# Mutational analysis of a minibinder against a RelB/DinJ family antitoxin

The starting design is a 72-residue minibinder that lays its third and fourth helices against its target, a bacterial RelB/DinJ family antitoxin from a type II toxin-antitoxin system.

Target sequence: MATVNVNVRIDSELKQSADEAMLLAGTTPTQAITLLYQYISENKRLPFITTKMIQTHTELEKEIYLHFHEGRTILKRILQSIEICENIEGQDFLYNYELLNKLHTSMQRKLQFIDENVELSELSAALKKSILICGNFTNFGYGKKFFKVTKEEYANLNEEVDELWKMGRK

Starting binder sequence: NDLEEALREAIKGDPESIARFLSYVKKNDAAEIVSEGFEIIKGITDELSDRQLDIFFALIRIAYDRAEEQEQ

Backbone model:
Amino acid sequence: MATVNVNVRIDSELKQSADEAMLLAGTTPTQAITLLYQYISENKRLPFITTKMIQTHTELEKEIYLHFHEGRTILKRILQSIEICENIEGQDFLYNYELLNKLHTSMQRKLQFIDENVELSELSAALKKSILICGNFTNFGYGKKFFKVTKEEYANLNEEVDELWKMGRK
Amino acid sequence: NDLEEALREAIKGDPESIARFLSYVKKNDAAEIVSEGFEIIKGITDELSDRQLDIFFALIRIAYDRAEEQEQ
């Protein structure tokens, strides 16, 4: 089993602080670095934003708000589409449903890299609730080129989206 | 069961598991695969990486396309 060294230079105070945190978490620098490599190898991406972005909690908080706003905007457009058309195009809705799930996952990951923030956590949870409503549209999963949403399903989503627009900045 | 197992293997991204899932789609009702796939994702979203989500939706879109063809 072949191994090689990974050699890096790290600010001494940062290294000391991180080493102490790793010890408290029950791990070692070697174990933590190995897990990082395994994550990157399996997922083909970093588990965090680059150091340039991670250096400012304020920027991460702004990005979480941006994701929330993007999500509620997509949901509002879905509602408008339901109001205007007898049918919703299935492939377009599938694309929007994918975007909503990715936005929420991005919010959850960024929340892990900032101090606990109840307001932002509540925005993420509220967006997730709306996503779940969309995922429960009875006709969506049948592969139809166009599908209809029931009046009850529309009303449920509309109520939740109205709440989303009351929560964040306009 | 058979669909959930095939899907969980395919989202890991190896070509053999993906090919097995695509064969499954050809041999079965594509609309049921889409419907069951959405039920599965609701239970495991928090477990999936961004790459696994991308693969999941790519695979479900293929099944969705086939279901549309079968309806037409």
């Amino acid at each position: 089993m072949a191994t090689v060294n990974v050699n890096v230079r790290i600010d001494s105070e940062l290294k000391q602080s991180a080493d102490e945190a790793m010890l408290l978490a029950g791990t070692t620098p070697t174990q933590a670095i190995t897990l990082l490599y395994q994550y990157i190898s399996e997922n083909k991406r970093l588990p965090f934003i680059t150091t340039k972005m991670i250096q400012t909690h304020t920027e991460l908080e702004k990005e979480i708000y941006l994701h929330f706003h993007e999500g509620r905007t997509i949901l509002k457009r879905i509602l408008q589409s339901i109001e205007i058309c007898e049918n919703i195009e299935g492939q377009d809705f599938l694309y929007n449903y994918e975007l909503l799930n990715k936005l929420h996952t991005s919010m959850q990951r960024k929340l892990q890299f900032i101090d606990e923030n109840v307001e932002l956590s509540e925005l993420s949870a509220a967006l997730k609730k709306s996503i779940l409503i969309c995922g429960n549209f009875t006709n969506f999963g049948y592969g139809k080129k166009f599908f209809k949403v029931t009046k009850e399903e529309y009303a449920n989503l509309n109520e939740e989206v109205d709440e989303l627009w009351k929560m964040g900045r306009k | 069961n058979d669909l959930e197992e095939a899907l969980r293997e395919a989202i890991k991204g190896d070509p053999e598991s993906i090919a097995r899932f695509l064969s499954y789609v050809k041999k079965n009702d594509a609309a049921e695969i889409v419907s069951e796939g959405f039920e599965i994702i609701k239970g495991i979203t928090d477990e999936l990486s961004d790459r696994q989500l991308d693969i999941f939706f790519a695979l479900i879109r293929i099944a969705y396309d086939r279901a549309e063809e079968q309806e037409q």

On binder helix 3, F38 sits among target L94, Y97, F140 and G141. On helix 4, F57 meets the target helix carrying L94 and Y97, while Y64 lies between that helix and the target loop at G143 and K144. Around these aromatic residues, binder D50, D54, R61 and E71 form salt bridges with target R109, K102, E98 and K144, respectively.

All structures and effects described here are computed predictions, not measurements. Each trial introduces mutations into the running best and is compared with it.

## Trial 1: D50E and D54L

D50E lengthens the acid paired with target R109. D54L removes an acid that pairs with target K102 and lies near the like-charged E98. Under these mutations, predicted affinity for the target goes down sharply, and both are discarded. The variant cannot be placed reliably, so its contacts are unknown. Disrupted charge pairing is a plausible cause.

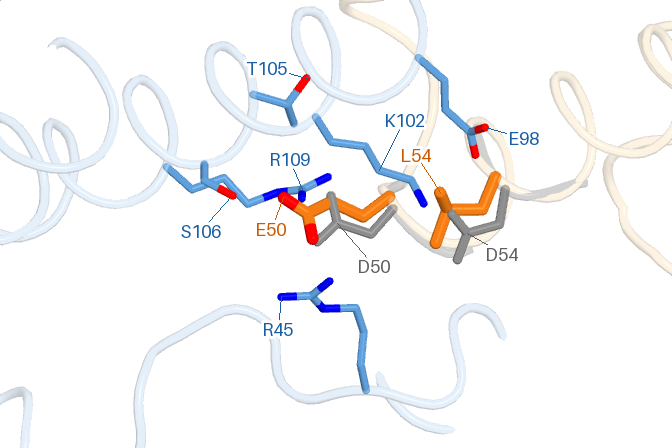
D50E and D54L overlaid on the earlier pose near target E98, K102 and R109, with old side chains gray, new ones orange and target residues blue. In every panel, a dashed line is a polar contact in that particular model; the text follows the consensus of the predictions, so the two can differ.

## Trial 2: S35K and E68V

Binder S35 touches target G141 and shares a backbone hydrogen bond with it, while binder E68 rests against target K145. Judged against the running best, this variant's modelled hold is much firmer, and both mutations are carried forward. K35 keeps the backbone bond and gains packing and a hydrogen bond with target Y142. V68 still meets target K145. The added Y142 contact may explain the gain, although neither mutation is tested alone.

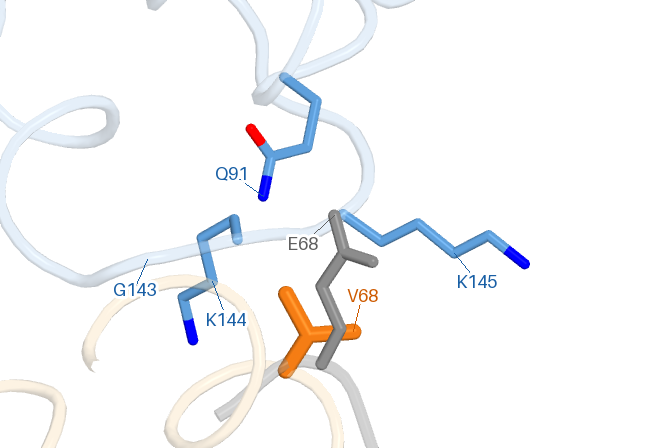
E68V beside target G143, K144 and K145.

## Trial 3: K42Q and L53Q

Binder K42 lies against target L132 and G135 and hydrogen-bonds to N136 and the G135 backbone. Binder L53 contacts target K102 and T105. Predicted binding after both become glutamine is about the same, so the running best stands. Q42 retains only target L132, Q53 hydrogen-bonds to target T105, and binder F38 loses target G141. Both positions appear to tolerate glutamine, though opposing effects could be cancelling.

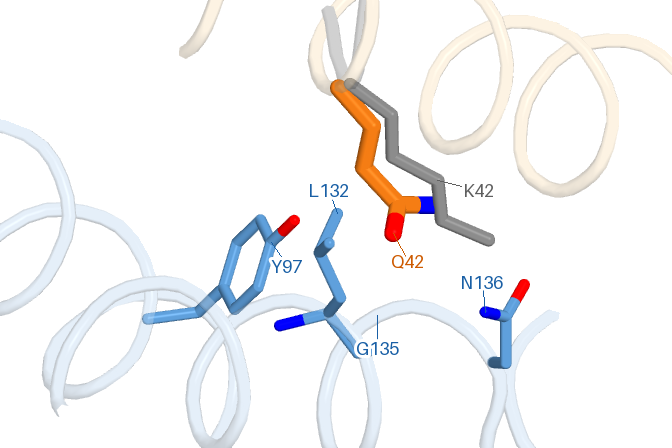
K42Q with target L132, G135 and N136.

## Trial 4: L53Q and Y64H

L53Q again replaces the leucine on target K102 and T105. Y64H shrinks a ring that contacts target G90, Q91, L94, F140, G143 and K144 and hydrogen-bonds to the K144 backbone. Under this pair, computed affinity goes down, and neither is kept. Q53 bonds to target T105. H64 keeps the backbone bond and adds a hydrogen bond to target Q91, but no longer packs against Q91 or K144. Since L53Q appears tolerated in trial 3, the smaller ring is the likelier cause.

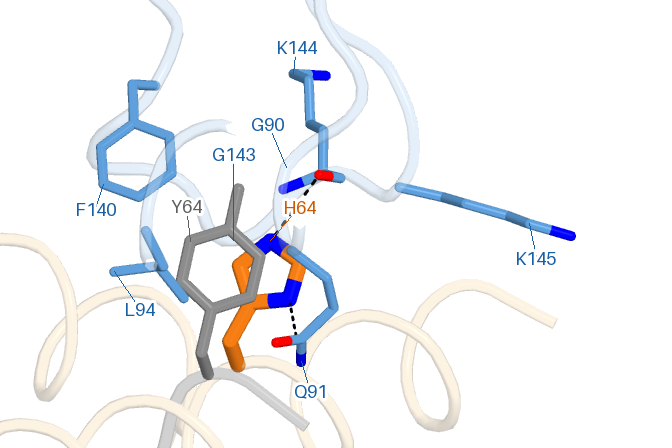
Y64H among target G90, Q91, L94, F140 and K144.

## Trial 5: D50S and L53A

These mutations shorten the acid paired with target R109 and the leucine covering target K102 and T105. Against the running best, the variant's predicted hold is looser, and it is set aside. S50 only grazes target R109, and A53 makes no lasting contact. The lost salt bridge, the lost packing or both probably account for the decline.

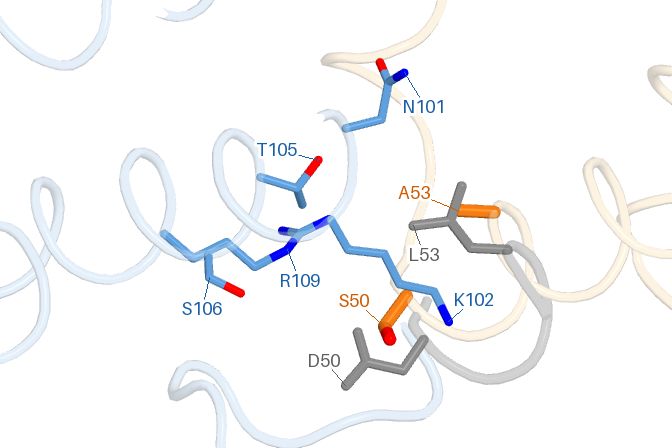
D50S and L53A facing target K102, T105 and R109.

## Trial 6: D54R and F57Y

D54R reverses the charge paired with target K102. F57Y adds a hydroxyl to the ring lying on target L94, Y97, E98 and N101. Modelled binding after these mutations is far weaker, and both are dropped. R54 scarcely reaches target E98 or K102, and Y57 loses target Y97 and N101. Binder F38 and K42 also lose some packing. Arginine may be repelled by target K102, and the hydroxyl may keep the ring from seating fully.

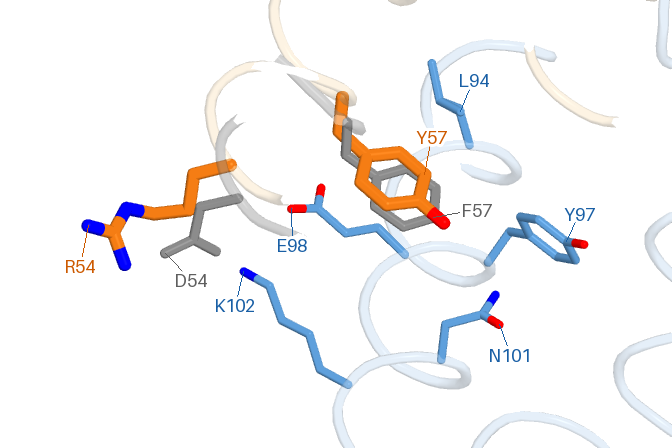
D54R and F57Y with target L94, Y97, E98, N101 and K102.

## Trial 7: K42W and Y64F

K42W puts a bulky ring in place of the lysine bonded to target G135 and N136. Y64F removes the hydroxyl from the tyrosine bonded to the target K144 backbone. Under these mutations, expected affinity falls steeply, and the running best is unchanged. The binder shifts, with W42 now on target R72, K76, V161 and W165, and F64 on target K62, E63 and L66. Added bulk and lost hydrogen bonds may together disfavor the original site.

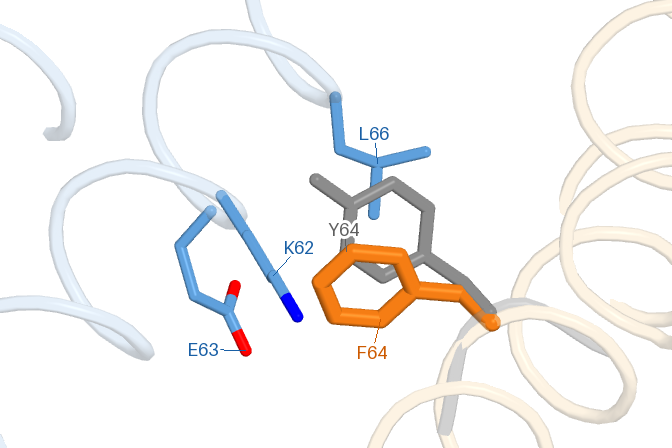
Y64F near target K62, E63 and L66, with the old binder overlaid on the new pose.

## Trial 8: I60V and Y64W

Binder I60 only brushes target L94, while binder Y64 fills the space between target L94, F140 and K144. Judged against the running best, this variant's computed hold is neither firmer nor looser, and it is not adopted. V60 packs against target L94. W64 preserves the tyrosine's contacts, including the backbone hydrogen bond, and adds target G141. The site seems to accommodate a larger aromatic residue that can still donate a hydrogen bond.

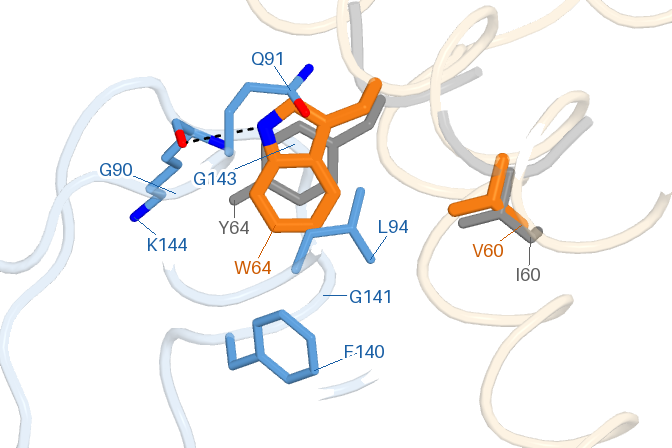
I60V and Y64W among target L94, F140, G141 and K144.

## Trial 9: E39K and Y64H

E39K reverses a charge at the fringe of the interface, near target N136. Y64H again replaces the tyrosine between the target's helix and loop. Binding after this pair is predicted to be weaker, and neither is retained. K39 finds no stable partner, and H64 keeps only target G90, L94 and F140. Binder F38 and F57 lose packing, although binder D46 gains a salt bridge with target K128. As in trial 4, histidine probably fills the site less well.

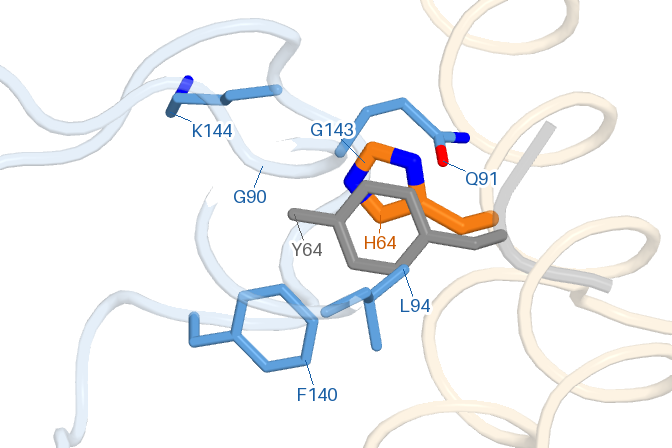
Y64H with target G90, L94, F140 and G143.

## Trial 10: E39D and Y64G

E39D shortens the acid that skims target N136, and Y64G deletes the side chain spanning target L94, F140 and K144. Under these mutations, modelled affinity drops greatly, and both are discarded. No dependable binding arrangement emerges. Glycine probably leaves a cavity at the interface and may also destabilize binder helix 4.

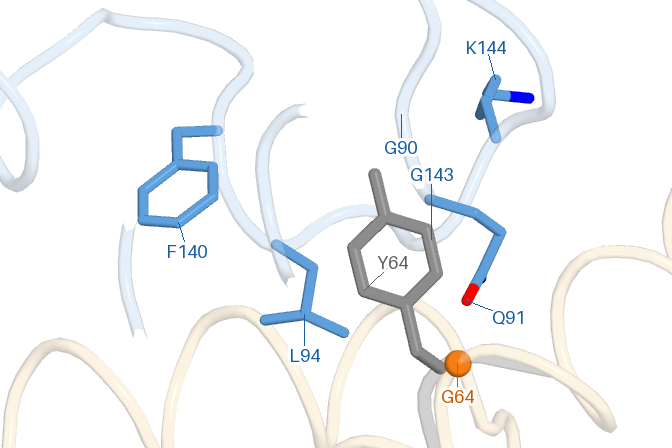
Y64G beside target Q91, L94, F140 and K144.

## Trial 11: K42Q and F57K

K42Q replaces the lysine at target L132, G135 and N136. F57K substitutes a charged chain for the ring on target L94 and Y97. Relative to the running best, the predicted hold is far looser, and the variant is dropped. Its position on the target is uncertain. Because K42Q appears tolerated in trial 3, the likelier cause is the exchange of aromatic packing for a charge at binder position 57.

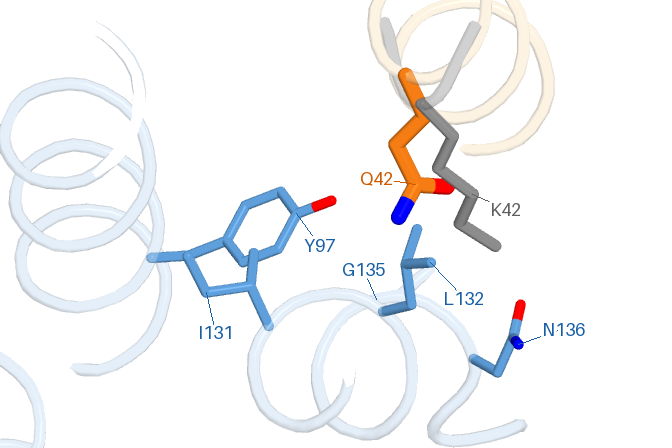
K42Q overlaid on the earlier pose near target L132, G135 and N136.

## Trial 12: L53I and F57Q

Binder L53, on target K102 and T105, becomes a branched isomer. Binder F57, on target L94, Y97, E98 and N101, becomes polar. Computed binding after these mutations is much weaker, and neither is kept. The complex is too uncertain for contacts to be assigned. Loss of the ring is again a plausible explanation, although isoleucine's lower helix propensity could contribute.

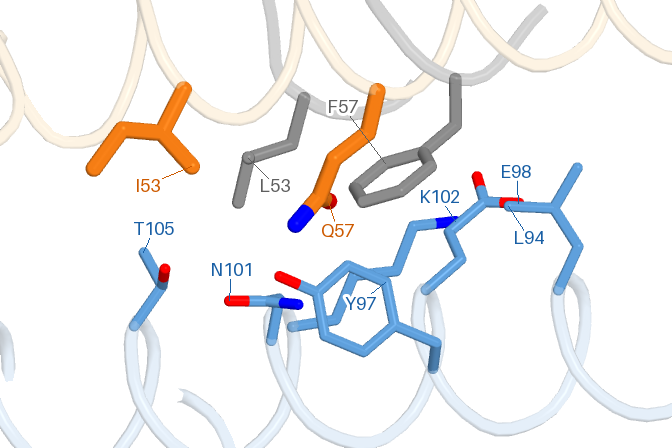
L53I and F57Q along target L94, Y97, K102 and T105.

## Trial 13: F57V and Y64N

Smaller side chains replace binder F57 and Y64, which both touch target L94 and extend to target Y97 and F140, respectively. Under this pair, predicted affinity goes down sharply, leaving the running best in place. No reliable pose is found. Valine and asparagine are presumably too short to cover the same surface, but their effects cannot be separated.

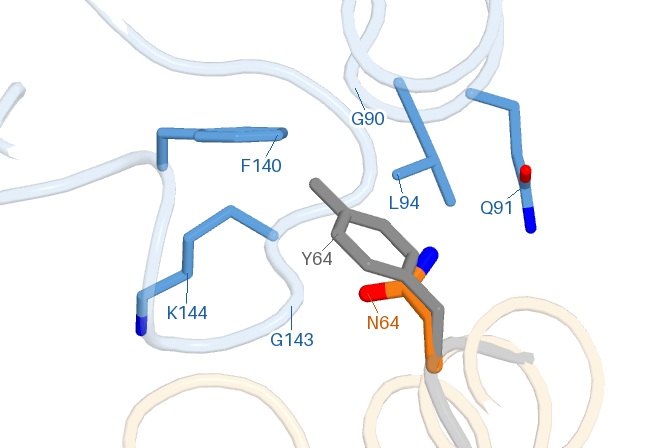
Y64N overlaid on the earlier pose among target L94, F140 and K144.

## Trial 14: V68M and E71F

Binder V68 rests on target K145, and binder E71 packs and forms a salt bridge with target K144. Judged against the running best, this variant's modelled hold is much looser, and it is set aside. The pose shifts, with M68 meeting target K144 and F71 hardly reaching target G143. Binder A31, F38 and Y64 lose target Y142, G141 and G143, respectively. Removing the salt bridge while adding bulk may push the binder out of register with the loop.

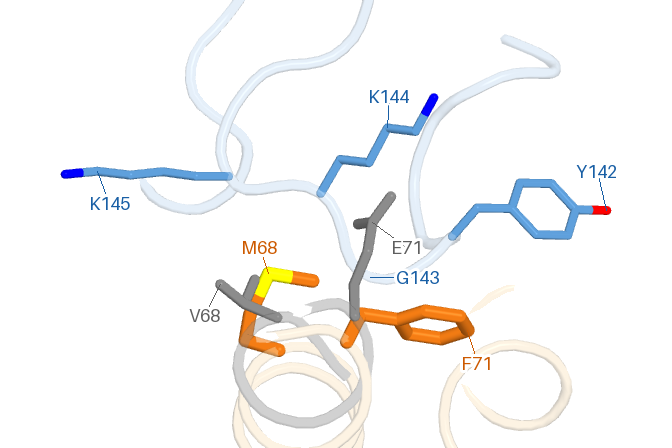
V68M and E71F beside target G143, K144 and K145.

## Trial 15: I41P and V68W

I41P alters a helix 3 residue in marginal contact with target Y97, and V68W enlarges the residue on target K145. Expected binding after these mutations is far weaker, and both are discarded. The variant has no well-defined placement. Proline lacks the backbone amide hydrogen that a helix needs and probably distorts helix 3, while tryptophan may crowd the target loop.

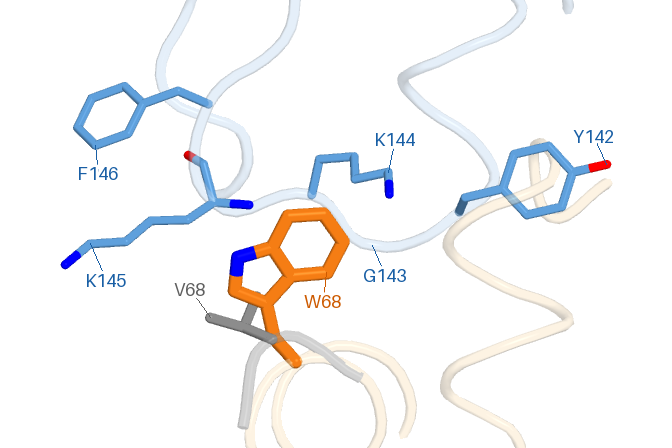
V68W overlaid on the earlier pose near target K144, K145 and F146.

## Trial 16: I41L and K42Q

I41L moves the branch point of the side chain that grazes target Y97. K42Q neutralizes the lysine at target L132, G135 and N136. Under these mutations, predicted affinity goes up, and both join the running best. L41 now packs against target Y97, and Q42 keeps the L132 contact and N136 hydrogen bond. Since K42Q brings no gain alongside L53Q in trial 3, leucine's fit is the likelier source, though it is not tested alone.

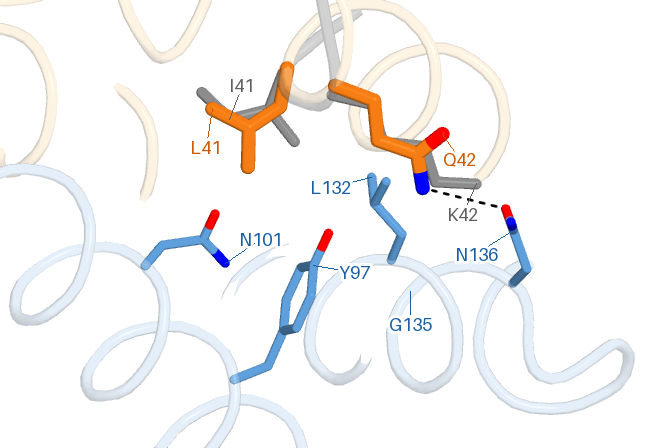
I41L and K42Q with target Y97, L132 and N136.

## Trial 17: N1S and L41N

N1S changes the binder's first residue, which has no persistent target contact. L41N replaces the leucine on target Y97 with a polar residue of similar size. Against the running best, the computed hold is far looser, and neither mutation is kept. S1 remains free of the target, while N41 hydrogen-bonds to target N101 in place of packing on Y97. That bond probably cannot compensate for the lost hydrophobic contact, and asparagine also suits a helix poorly.

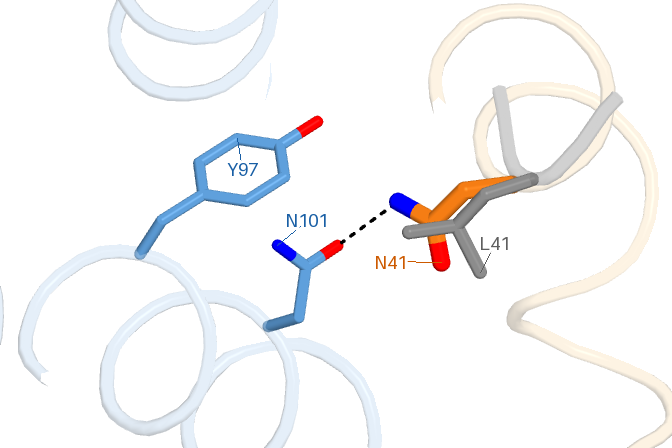
L41N beside target Y97 and N101.

## Trial 18: L41N and Y64H

Binder L41 lies on target Y97, while binder Y64 contacts target G90, L94, F140, G143 and K144. Predicted binding after both mutations is much weaker, and the running best stands. N41 hydrogen-bonds to target Y97, and binder T45 to target K128. H64 bonds to target Q91 and the K144 backbone but loses L94 and F140. Added polar contacts again appear to be a poor substitute for hydrophobic packing.

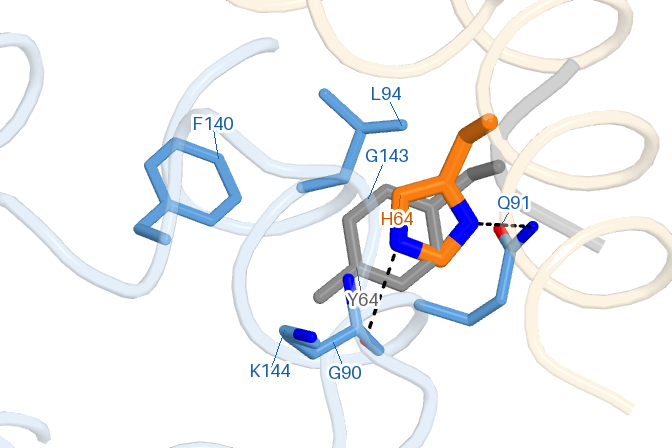
Y64H among target Q91, L94, F140 and K144.

## The best design and what the target favors

The best design is the trial 16 variant, which carries S35K, I41L, K42Q and E68V and is predicted to bind far better than the starting design, with a confidently modelled interface.

Final binder sequence: NDLEEALREAIKGDPESIARFLSYVKKNDAAEIVKEGFEILQGITDELSDRQLDIFFALIRIAYDRAVEQEQ

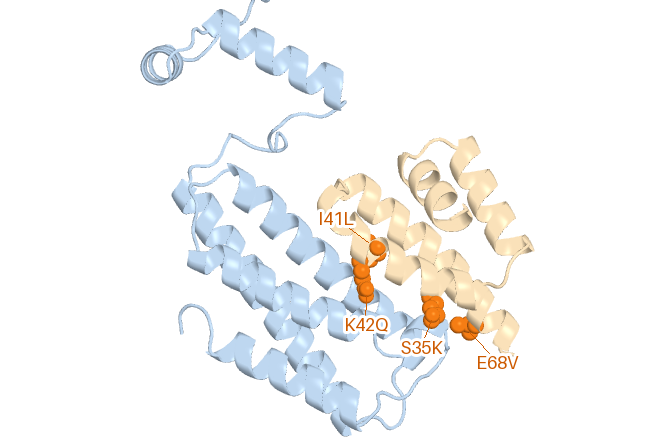
The final complex, with the target pale blue, the binder pale orange and side chains that differ from the start shown as orange spheres.

The predictions favor a hydrophobic center in which binder positions 38, 41, 57 and 64 cover target L94, Y97 and F140. Leucine fares best at 41 and phenylalanine at 57. Position 64 suits a large aromatic hydrogen-bond donor, tyrosine or tryptophan, that reaches the target K144 backbone. Binder F38 is never mutated, so its role is inferred from contacts alone.

Around this center, the predictions favor keeping binder D50, D54 and E71 opposite target R109, K102 and K144. Binder K35 and V68, beside target Y142 and K145, are favored as a pair, and binder positions 42 and 53 appear to accept glutamine.

Because every trial pairs mutations, these assignments remain inferences. The changes to avoid, on the predicted evidence, are small or strongly polar residues in the hydrophobic center, proline or glycine within the contacting helices, loss of the flanking salt bridges, and added bulk at binder positions 42 and 68.